# Nanobody substitutions against dynein light chain

Target, dynein light chain: MDTKDAPTSGTPSDVGVTTATPPKATIKNVDMSEEMQQESIEIAIKAMEQFQIEKDIAAHCKREFDKKYGPTWHVVVGKNFGSYVTHETKHFIYFYVGPLALLIWKS

Starting nanobody: QVQLVESGGGLVQAGGSLRLSCAASGATSGLTSTTWFRQAPGKEREFVAAVLGSGGSTTYLPSVKGRFTISRDNAKNTVYLQMSSLKPEDTAVYYCGGLWRSLENPLEYDYYWGQGTQVTVSS

Predicted structure:
């Protein structure tokens, strides 16, 4: 029977809602308040729990940032990309959650 | 290195109140934020409330704002979710999650989950 109803940390049964292993996040480059940095990681983890496709994760993160902090945010999600962007001061973060890179900025 | 344990769930009538606790143990000095989520049967997990950083900034799911209050007791390493005016649609398993920052590598974070506590609101 379907067991998707109860995500738990470390569960061996893997129910498709959460992984058994807690994700690790690593900030690679940042110009952002500590509170926003932590929110970026929280939003990304929530998005990755709901979505499997990189563009859907990016869309979710973008919408959450626009809603919480006002437009206009941009998000790139992937494993192998180059980037060069101009951002508003204090509104840029580049970080990993596991193997997935996220670039979030406002301009 | 951090363990989170939820408690305080149970059966309550509509309009009633419950207080959930998320108790942290282990290397708790690294916890930077605590978030409550809930998941009802057959539904996706849903953000409920979070308390962030040392400043204690809070955010809420719009449908619970004004009814639920998240708070932190740093002396007890415990985060509470005070739920009031409960409705049947609040029925779910409630989980706390915590964002932990490494003391040795302050650009590195880990996320921890508790096992959840059942809240059932009867009509």
């Amino acid at each position: 029977m379907d067991t998707k109803d109860a995500p738990t940390s470390g569960t061996p049964s893997d129910v498709g809602v959460t992984t058994a292993t807690p994700p690790k996040a690593t900030i690679k480059n940042v110009d952002m308040s500590e509170e926003m940095q932590q929110e970026s990681i929280e939003i990304a983890i929530k998005a990755m729990e709901q979505f499997q496709i990189e563009k859907d994760i990016a869309a979710h993160c973008k919408r959450e940032f626009d809603k919480k902090y006002g437009p206009t945010w941009h998000v790139v999600v992937g494993k192998n990309f180059g980037s060069y962007v101009t951002h508003e001061t204090k509104h840029f973060i580049y970080f990993y959650v596991g193997p997935l890179a996220l670039l979030i900025w406002k301009s | 290195q951090v363990q989170l344990v939820e408690s305080g769930g149970g059966l309550v009538q509509a309009g009633g109140s419950l207080r959930l606790s998320c108790a942290a143990s282990g290397a708790t000095s690294g916890l930077t934020s605590t978030t409550w989520f809930r998941q009802a049967p057959g539904k996706e997990r849903e953000f409920v409330a979070a308390v962030l950083g040392s400043g204690g900034s809070t955010t809420y799911l719009p449908s619970v704002k004004g009814r639920f209050t998240i708070s932190r007791d740093n002396a007890k390493n415990t985060v509470y979710l005070q739920m009031s005016s409960l409705k049947p649609e609040d029925t779910a398993v409630y989980y706390c999650g915590g964002l932990w920052r490494s003391l040795e590598n302050p650009l590195e974070y880990d996320y921890y989950w508790g096992q959840g506590t059942q809240v059932t609101v009867s009509s």

The site on the target combined a glutamate-rich helix with a strand running from Lys24 to Ile27. In the starting model, the nanobody's CDR3 loop lay along the strand, pairing its backbone with target Pro23, Ala25 and Ile27. CDR1, CDR2, part of CDR3 and several framework residues faced the helix, between target Glu34 and Glu49. Both chains are numbered sequentially, without an antibody numbering scheme.

All structures and effects on binding described here were computed, and none was measured.

## Round 1: proline in place of Tyr109

Proline in place of the nanobody's Tyr109 was expected to reduce affinity, so the starting design remained the running best. This CDR3 tyrosine had made a backbone hydrogen bond with target Ala25 while resting against Gln38 and Ile41. The variant could not be placed reliably, leaving its contacts unknown. Proline lacks both an amide hydrogen and an aromatic ring, so strand pairing and packing may both have suffered.

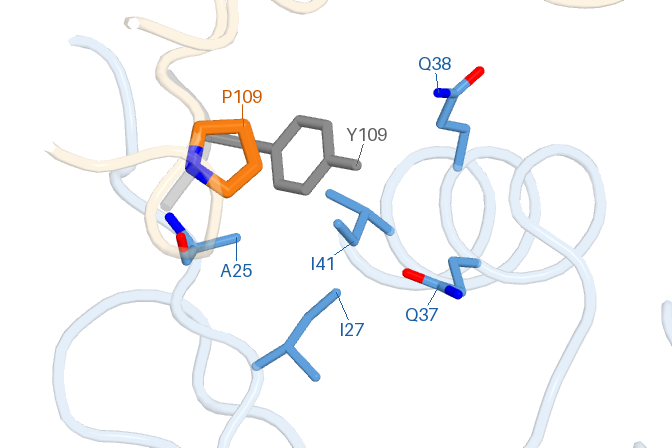
Proline in place of Tyr109, with the variant laid onto the earlier pose near target Ala25, Gln38 and Ile41; close-ups show old side chains gray, new ones orange and target residues blue. The close-ups each come from a single predicted structure, whose polar contacts are dashed; the text counts only contacts that most of the models share.

## Round 2: tyrosine in place of Ser57, arginine in place of Tyr111

Tyrosine in place of Ser57 in CDR2, with arginine in place of Tyr111 in CDR3, was expected to reduce affinity sharply, and the pair was discarded. Ser57 had hydrogen-bonded to target Glu35. Tyr111 had paired with the backbone of target Pro23 and lain against Pro23, Glu42 and Ile45. No dependable pose emerged. Losing a ring that spanned the target's strand region and helix is a plausible cause, but the two substitutions cannot be separated.

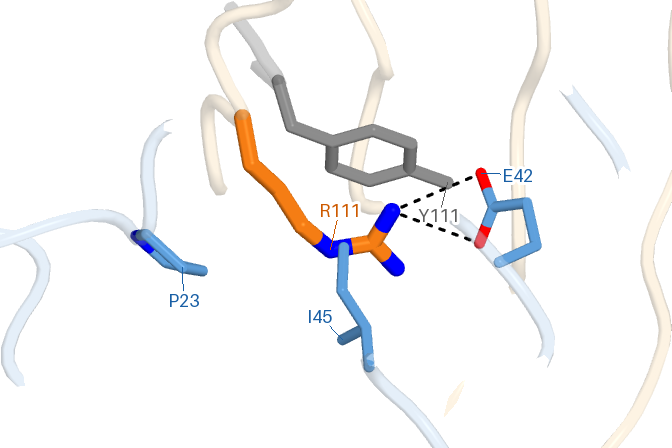
Arginine in place of Tyr111, with target Pro23, Glu42 and Ile45.

## Round 3: valine in place of Thr32

With valine in place of Thr32 in CDR1, affinity was expected to rise, and this variant became the running best. Both side chains leaned on target Gln38. Valine has nearly the shape of threonine, with a methyl for the hydroxyl, which may suit a contact based on packing.

The pose also moved. Nanobody Tyr109 gained a hydrogen bond to target Gln38, while Leu99 lost its contact with that glutamine and Glu108 its salt bridge to target Lys24. These exchanges offer no clear explanation for the gain.

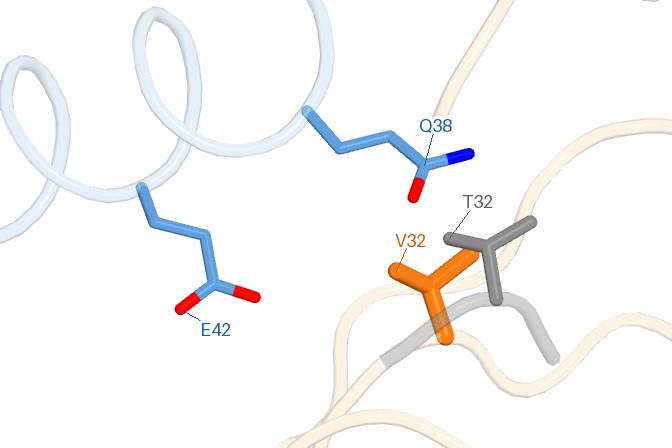
Valine in place of Thr32, beside target Gln38 and Glu42.

## Round 4: arginine in place of Leu52, tyrosine in place of Asp110

Together, arginine in place of Leu52 and tyrosine in place of Asp110 were expected to enhance affinity, and both were carried forward. In CDR2, Leu52 had only grazed target Glu39 and Glu42. Arginine formed salt bridges with both and lay along Glu35, Gln38 and Glu39. A long, positive side chain seems well matched to this acidic surface, although it came near the target's positive Lys68.

In CDR3, position 110 exchanged a salt bridge with target Lys24 for packing against Lys24 and Pro22. As the pose adjusted, nanobody Glu108 regained its own bridge to Lys24, though Phe47 left target Lys46. This round alone could not divide the credit.

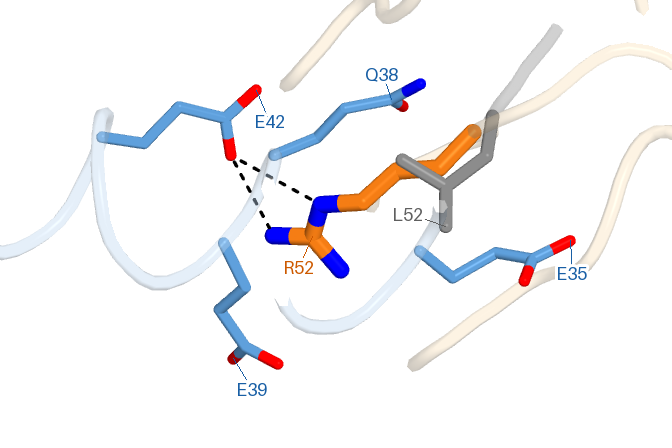
Arginine in place of Leu52, with the old binder laid onto the new pose near target Glu35, Gln38, Glu39 and Glu42.

## Round 5: isoleucine in place of Tyr109

Isoleucine in place of Tyr109 lowered the expected affinity and was not kept. The backbone bond to target Ala25 survived, but the tyrosine's packing against Ile27 and Ile41 vanished. In the shifted pose, nanobody Glu108 and Tyr111 also lost touch with target Thr26 and Glu42, respectively. Taken with the proline result, this suggests that the position needs a side chain with enough reach to meet the helix.

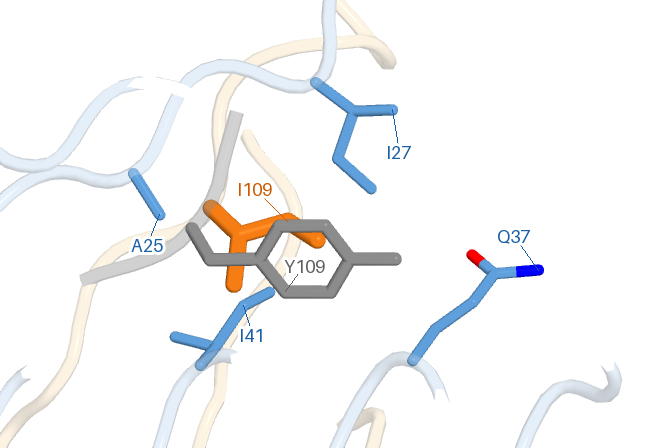
Isoleucine in place of Tyr109, with target Ala25, Ile27 and Ile41.

## Round 6: arginine in place of Leu107, asparagine in place of Tyr111

Two CDR3 substitutions, arginine in place of Leu107 and asparagine in place of Tyr111, were expected to reduce affinity, and the running best stood. Arg107 preserved leucine's backbone pairing and packing with target Ile27 and added a hydrogen bond to the Lys28 backbone. Asn111 touched target Pro23 and Ile45 but lost the backbone bond to Pro23 and the packing on Glu42. The pose shifted, shedding contacts elsewhere too. The local losses point toward position 111, though neither substitution was tested alone.

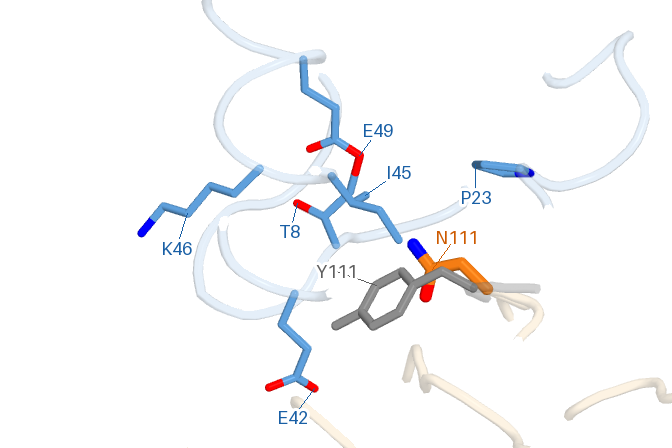
Asparagine in place of Tyr111, near target Pro23, Glu42 and Ile45.

## Round 7: tyrosine in place of Arg101

A fall in affinity was expected from tyrosine in place of Arg101, so arginine stayed. This CDR3 residue had formed a salt bridge with target Glu34, whereas the neutral tyrosine found no lasting partner. The missing charge pair is the likeliest reason.

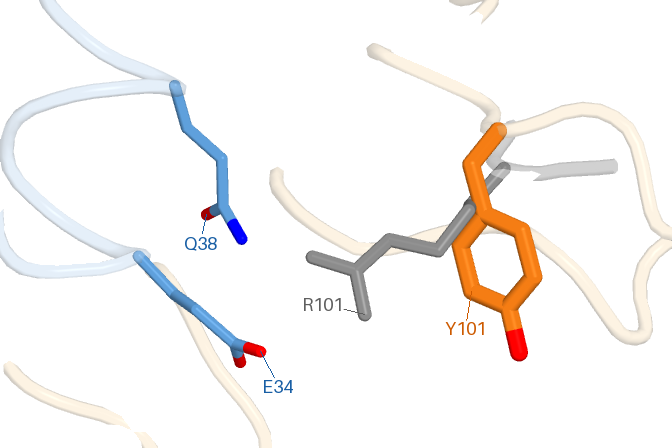
Tyrosine in place of Arg101, with target Glu34 and Gln38.

## Round 8: lysine in place of Arg101

Lysine in place of Arg101 was expected to leave affinity about the same, and the running best was unchanged. Lysine maintained the salt bridge with target Glu34. Alongside the tyrosine result, this implies that positive charge mattered more here than arginine's particular shape.

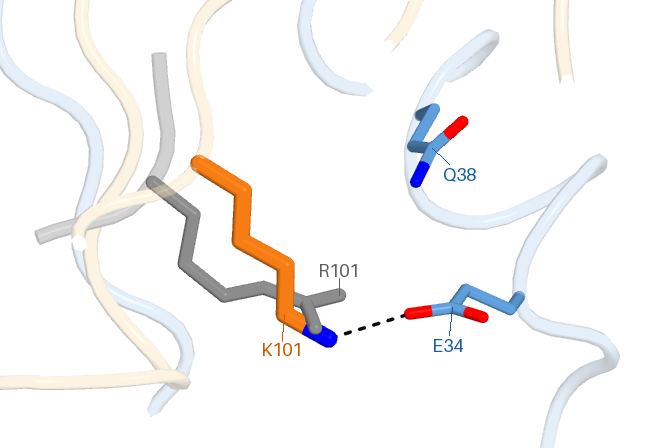
Lysine in place of Arg101, with target Glu34 and Gln38.

## Round 9: tyrosine in place of Leu107

Expected affinity hardly moved with tyrosine in place of Leu107, and leucine was retained. Both residues paired with the backbone of target Ile27 and packed against that residue. Backbone hydrogen bonds can accommodate many side chains, and the larger ring apparently added nothing useful.

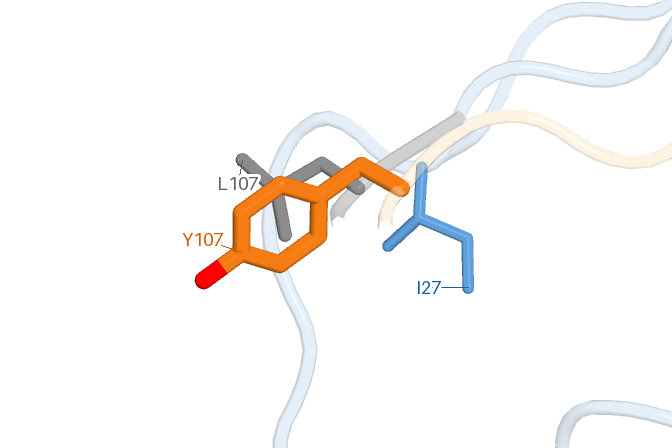
Tyrosine in place of Leu107, beside target Ile27.

## Round 10: proline in place of Ser33, tyrosine in place of Arg52

Proline in place of Ser33, combined with tyrosine in place of Arg52, was expected to reduce affinity greatly, and neither was adopted. In CDR1, Ser33 had touched target Gln38 and hydrogen-bonded to Glu42, but proline made no stable contact. Tyr52 lay against target Glu39 and Glu42 without arginine's salt bridges.

In the altered pose, nanobody Val32 left target Gln38. New hydrogen bonds from Thr34 to target Glu42 and from Ser57 to target Lys68 apparently could not make up for the lost polar contacts.

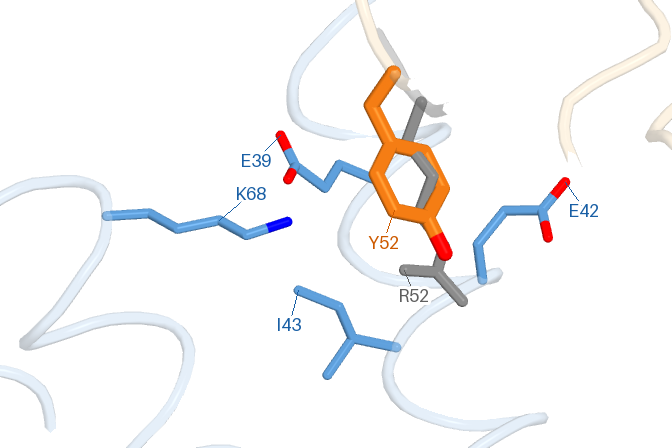
Tyrosine in place of Arg52, with the old binder laid onto the new pose near target Glu39, Glu42 and Lys68.

## Round 11: arginine in place of Gly55, asparagine in place of Leu107

Arginine in place of Gly55 and asparagine in place of Leu107 were jointly expected to enhance affinity, giving a new running best. In CDR2, Gly55 had made no consistent contact, and arginine only brushed target Glu35. Asn107 kept the pairing and packing with target Ile27 and added another hydrogen bond to its backbone, while nanobody Glu108 lost contact with target Thr26. Either the extra bond or more positive charge near the acidic helix could have helped.

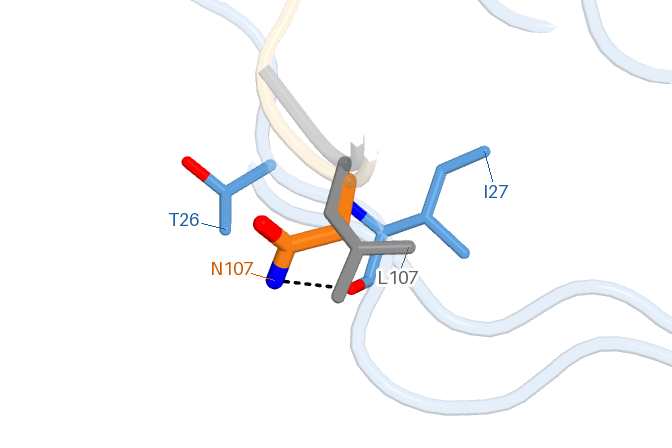
Asparagine in place of Leu107, with target Thr26 and Ile27.

## Round 12: asparagine in place of Gly30, arginine in place of Ser57

Little change in affinity was expected from asparagine in place of Gly30 with arginine in place of Ser57, and the pair was set aside. Position 30, in CDR1, had no regular target partner in either form. Arg57 rested on target Glu35 as serine had, forming no salt bridge despite its charge. Nanobody Thr35 gained a hydrogen bond to target Glu42 and Glu108 returned to target Thr26, without evident benefit.

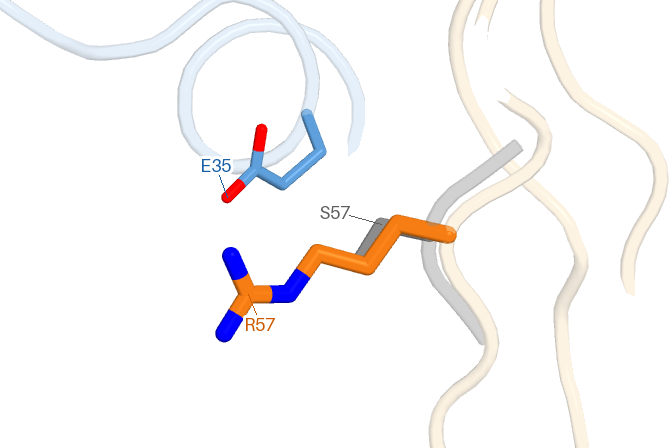
Arginine in place of Ser57, beside target Glu35.

## Round 13: asparagine in place of Gly30, lysine in place of Ser57, serine in place of Leu103

Asparagine in place of Gly30, lysine in place of Ser57 and serine in place of Leu103 together raised the expected affinity, and all three entered the running best. Lys57 simply continued the packing on target Glu35. Neither position 30 nor position 103, in CDR3, engaged the target steadily before or after.

The pose did shift: nanobody Thr35 and Phe37 settled against target Glu42, and Thr35 hydrogen-bonded to it. Meanwhile Ser33 lost its bond to that glutamate, and Asn107 its packing on target Ile27. The benefit may have come from this reseating, but it cannot be assigned to one substitution.

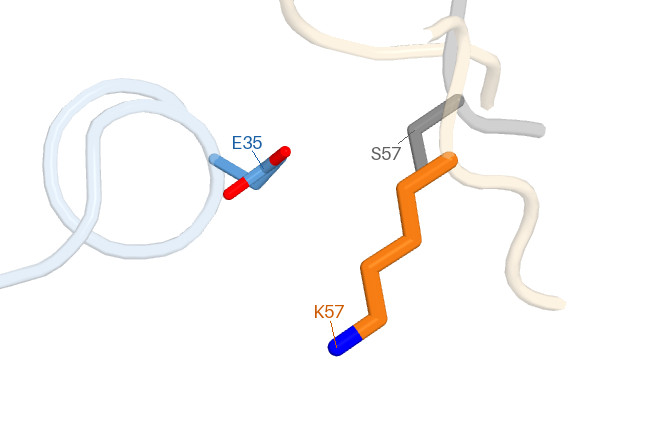
Lysine in place of Ser57, beside target Glu35.

## Round 14: aspartate in place of Asn107, lysine in place of Tyr112

A steep drop in affinity was expected with aspartate in place of Asn107 and lysine in place of Tyr112, so both were rejected. Asp107 kept the backbone pairing with target Ile27 but lost the additional hydrogen bond, consistent with aspartate's lack of a side-chain donor. Lys112, also in CDR3, touched target Pro22 as tyrosine had.

With the pose displaced, nanobody Thr35 and Phe37 stopped packing on target Glu42, although Ser33 bonded to it again. These changes do not clearly account for so large a decline.

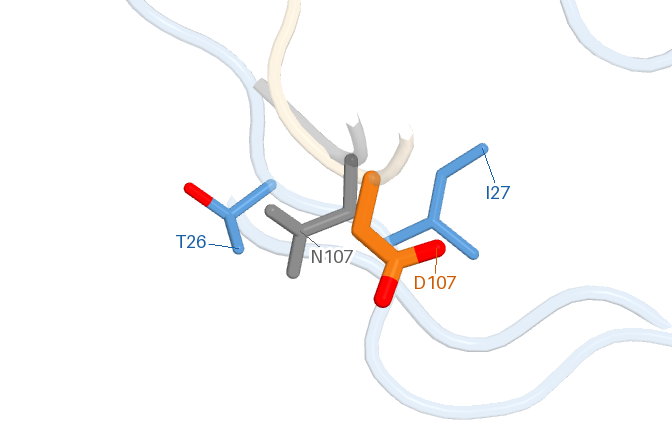
Aspartate in place of Asn107, with target Thr26 and Ile27.

## Round 15: aspartate in place of Tyr110

Aspartate in place of Tyr110, restoring the starting residue, was expected to reduce affinity, and tyrosine stayed. A salt bridge to target Lys24 replaced the ring's packing on that lysine. The pose moved, and packing was also lost between nanobody Glu108 and Lys24, and between Phe37 and target Lys46.

This single substitution showed that tyrosine was favored in its own right in this design. With Glu108 already pairing with the lysine's charge, covering its hydrocarbon stem may have been worth more than a second acid.

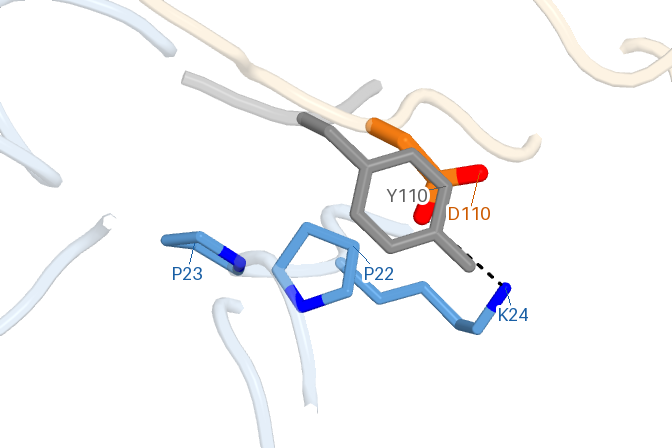
Aspartate in place of Tyr110, with target Pro22, Pro23 and Lys24.

## Round 16: alanine in place of Ser33, phenylalanine in place of Arg52

Alanine in place of Ser33 with phenylalanine in place of Arg52 was expected to reduce affinity substantially, and the running best held. Ala33 lost serine's contact with target Gln38 and scarcely reached Glu42. Phe52 lay on target Glu35 and Glu39 but could form neither salt bridge. As the pose shifted, nanobody Gly53 lost its backbone bond to target Gln38, and Phe37 left Glu42. As in round 10, a ring seemed a poor exchange for arginine's charge, but Ser33 changed both times and may share the blame.

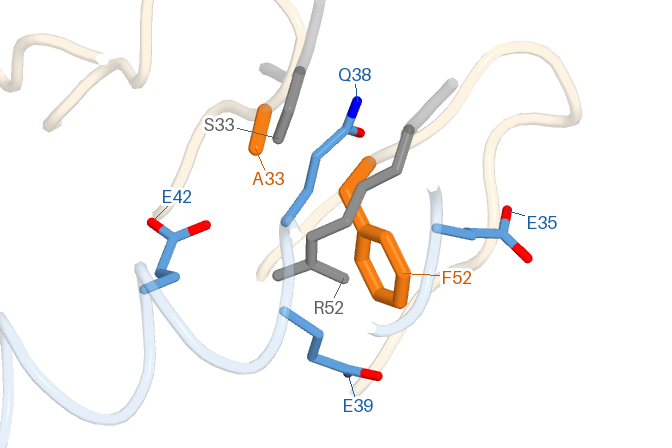
Phenylalanine in place of Arg52 and alanine in place of Ser33, with target Glu35, Gln38, Glu39 and Glu42.

## The final design

The best design overall came from round 13. It carried Asn30, Val32, Arg52, Arg55, Ser103, Asn107, Tyr110 and Lys57. Its interface was modelled with confidence, and its expected affinity was far higher than that of the starting nanobody.

Final nanobody: QVQLVESGGGLVQAGGSLRLSCAASGATSNLVSTTWFRQAPGKEREFVAAVRGSRGKTTYLPSVKGRFTISRDNAKNTVYLQMSSLKPEDTAVYYCGGLWRSSENPNEYYYYWGQGTQVTVSS

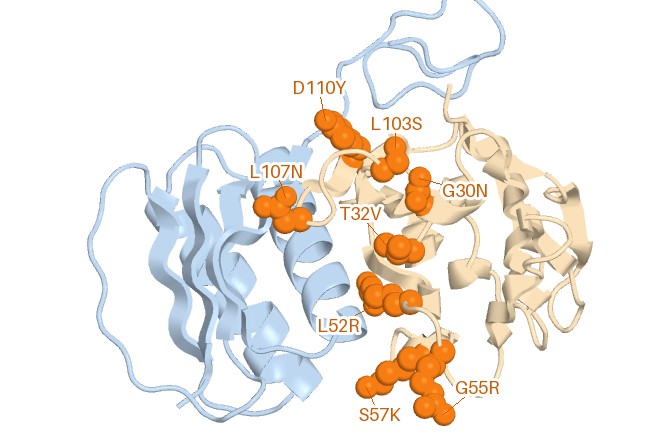
The whole final complex, with the target pale blue, the binder pale orange and side chains that differ from the start as orange spheres.

## What this target wants from a binder

Along the target's strand, the predictions favor a CDR3 whose backbone pairs with Pro23, Ala25 and Ile27. Tyrosines at nanobody positions 109 and 111 reach across to target Ile41 and Ile45, while Tyr110 and Glu108 share target Lys24. Position 107 tolerates leucine or tyrosine, and asparagine there adds a hydrogen bond.

On the helix, the predictions favor arginine at nanobody position 52, bridging target Glu39 and Glu42. Small residues, Val32 and Ser33, fit against target Gln38, and Thr35 and Phe37 meet Glu42. A positive residue at 101 was preferred to tyrosine when tested, although its bridge to target Glu34 was not among the final contacts. Added positive charge was not a dependable gain, as the round with Arg57 showed.

The predictions argue against proline or isoleucine at 109 and aspartate at 110. With less certainty, because the substitutions came in pairs, they also disfavor replacing Tyr111, exchanging Arg52 for an aromatic residue while altering Ser33, and combining Asp107 with Lys112.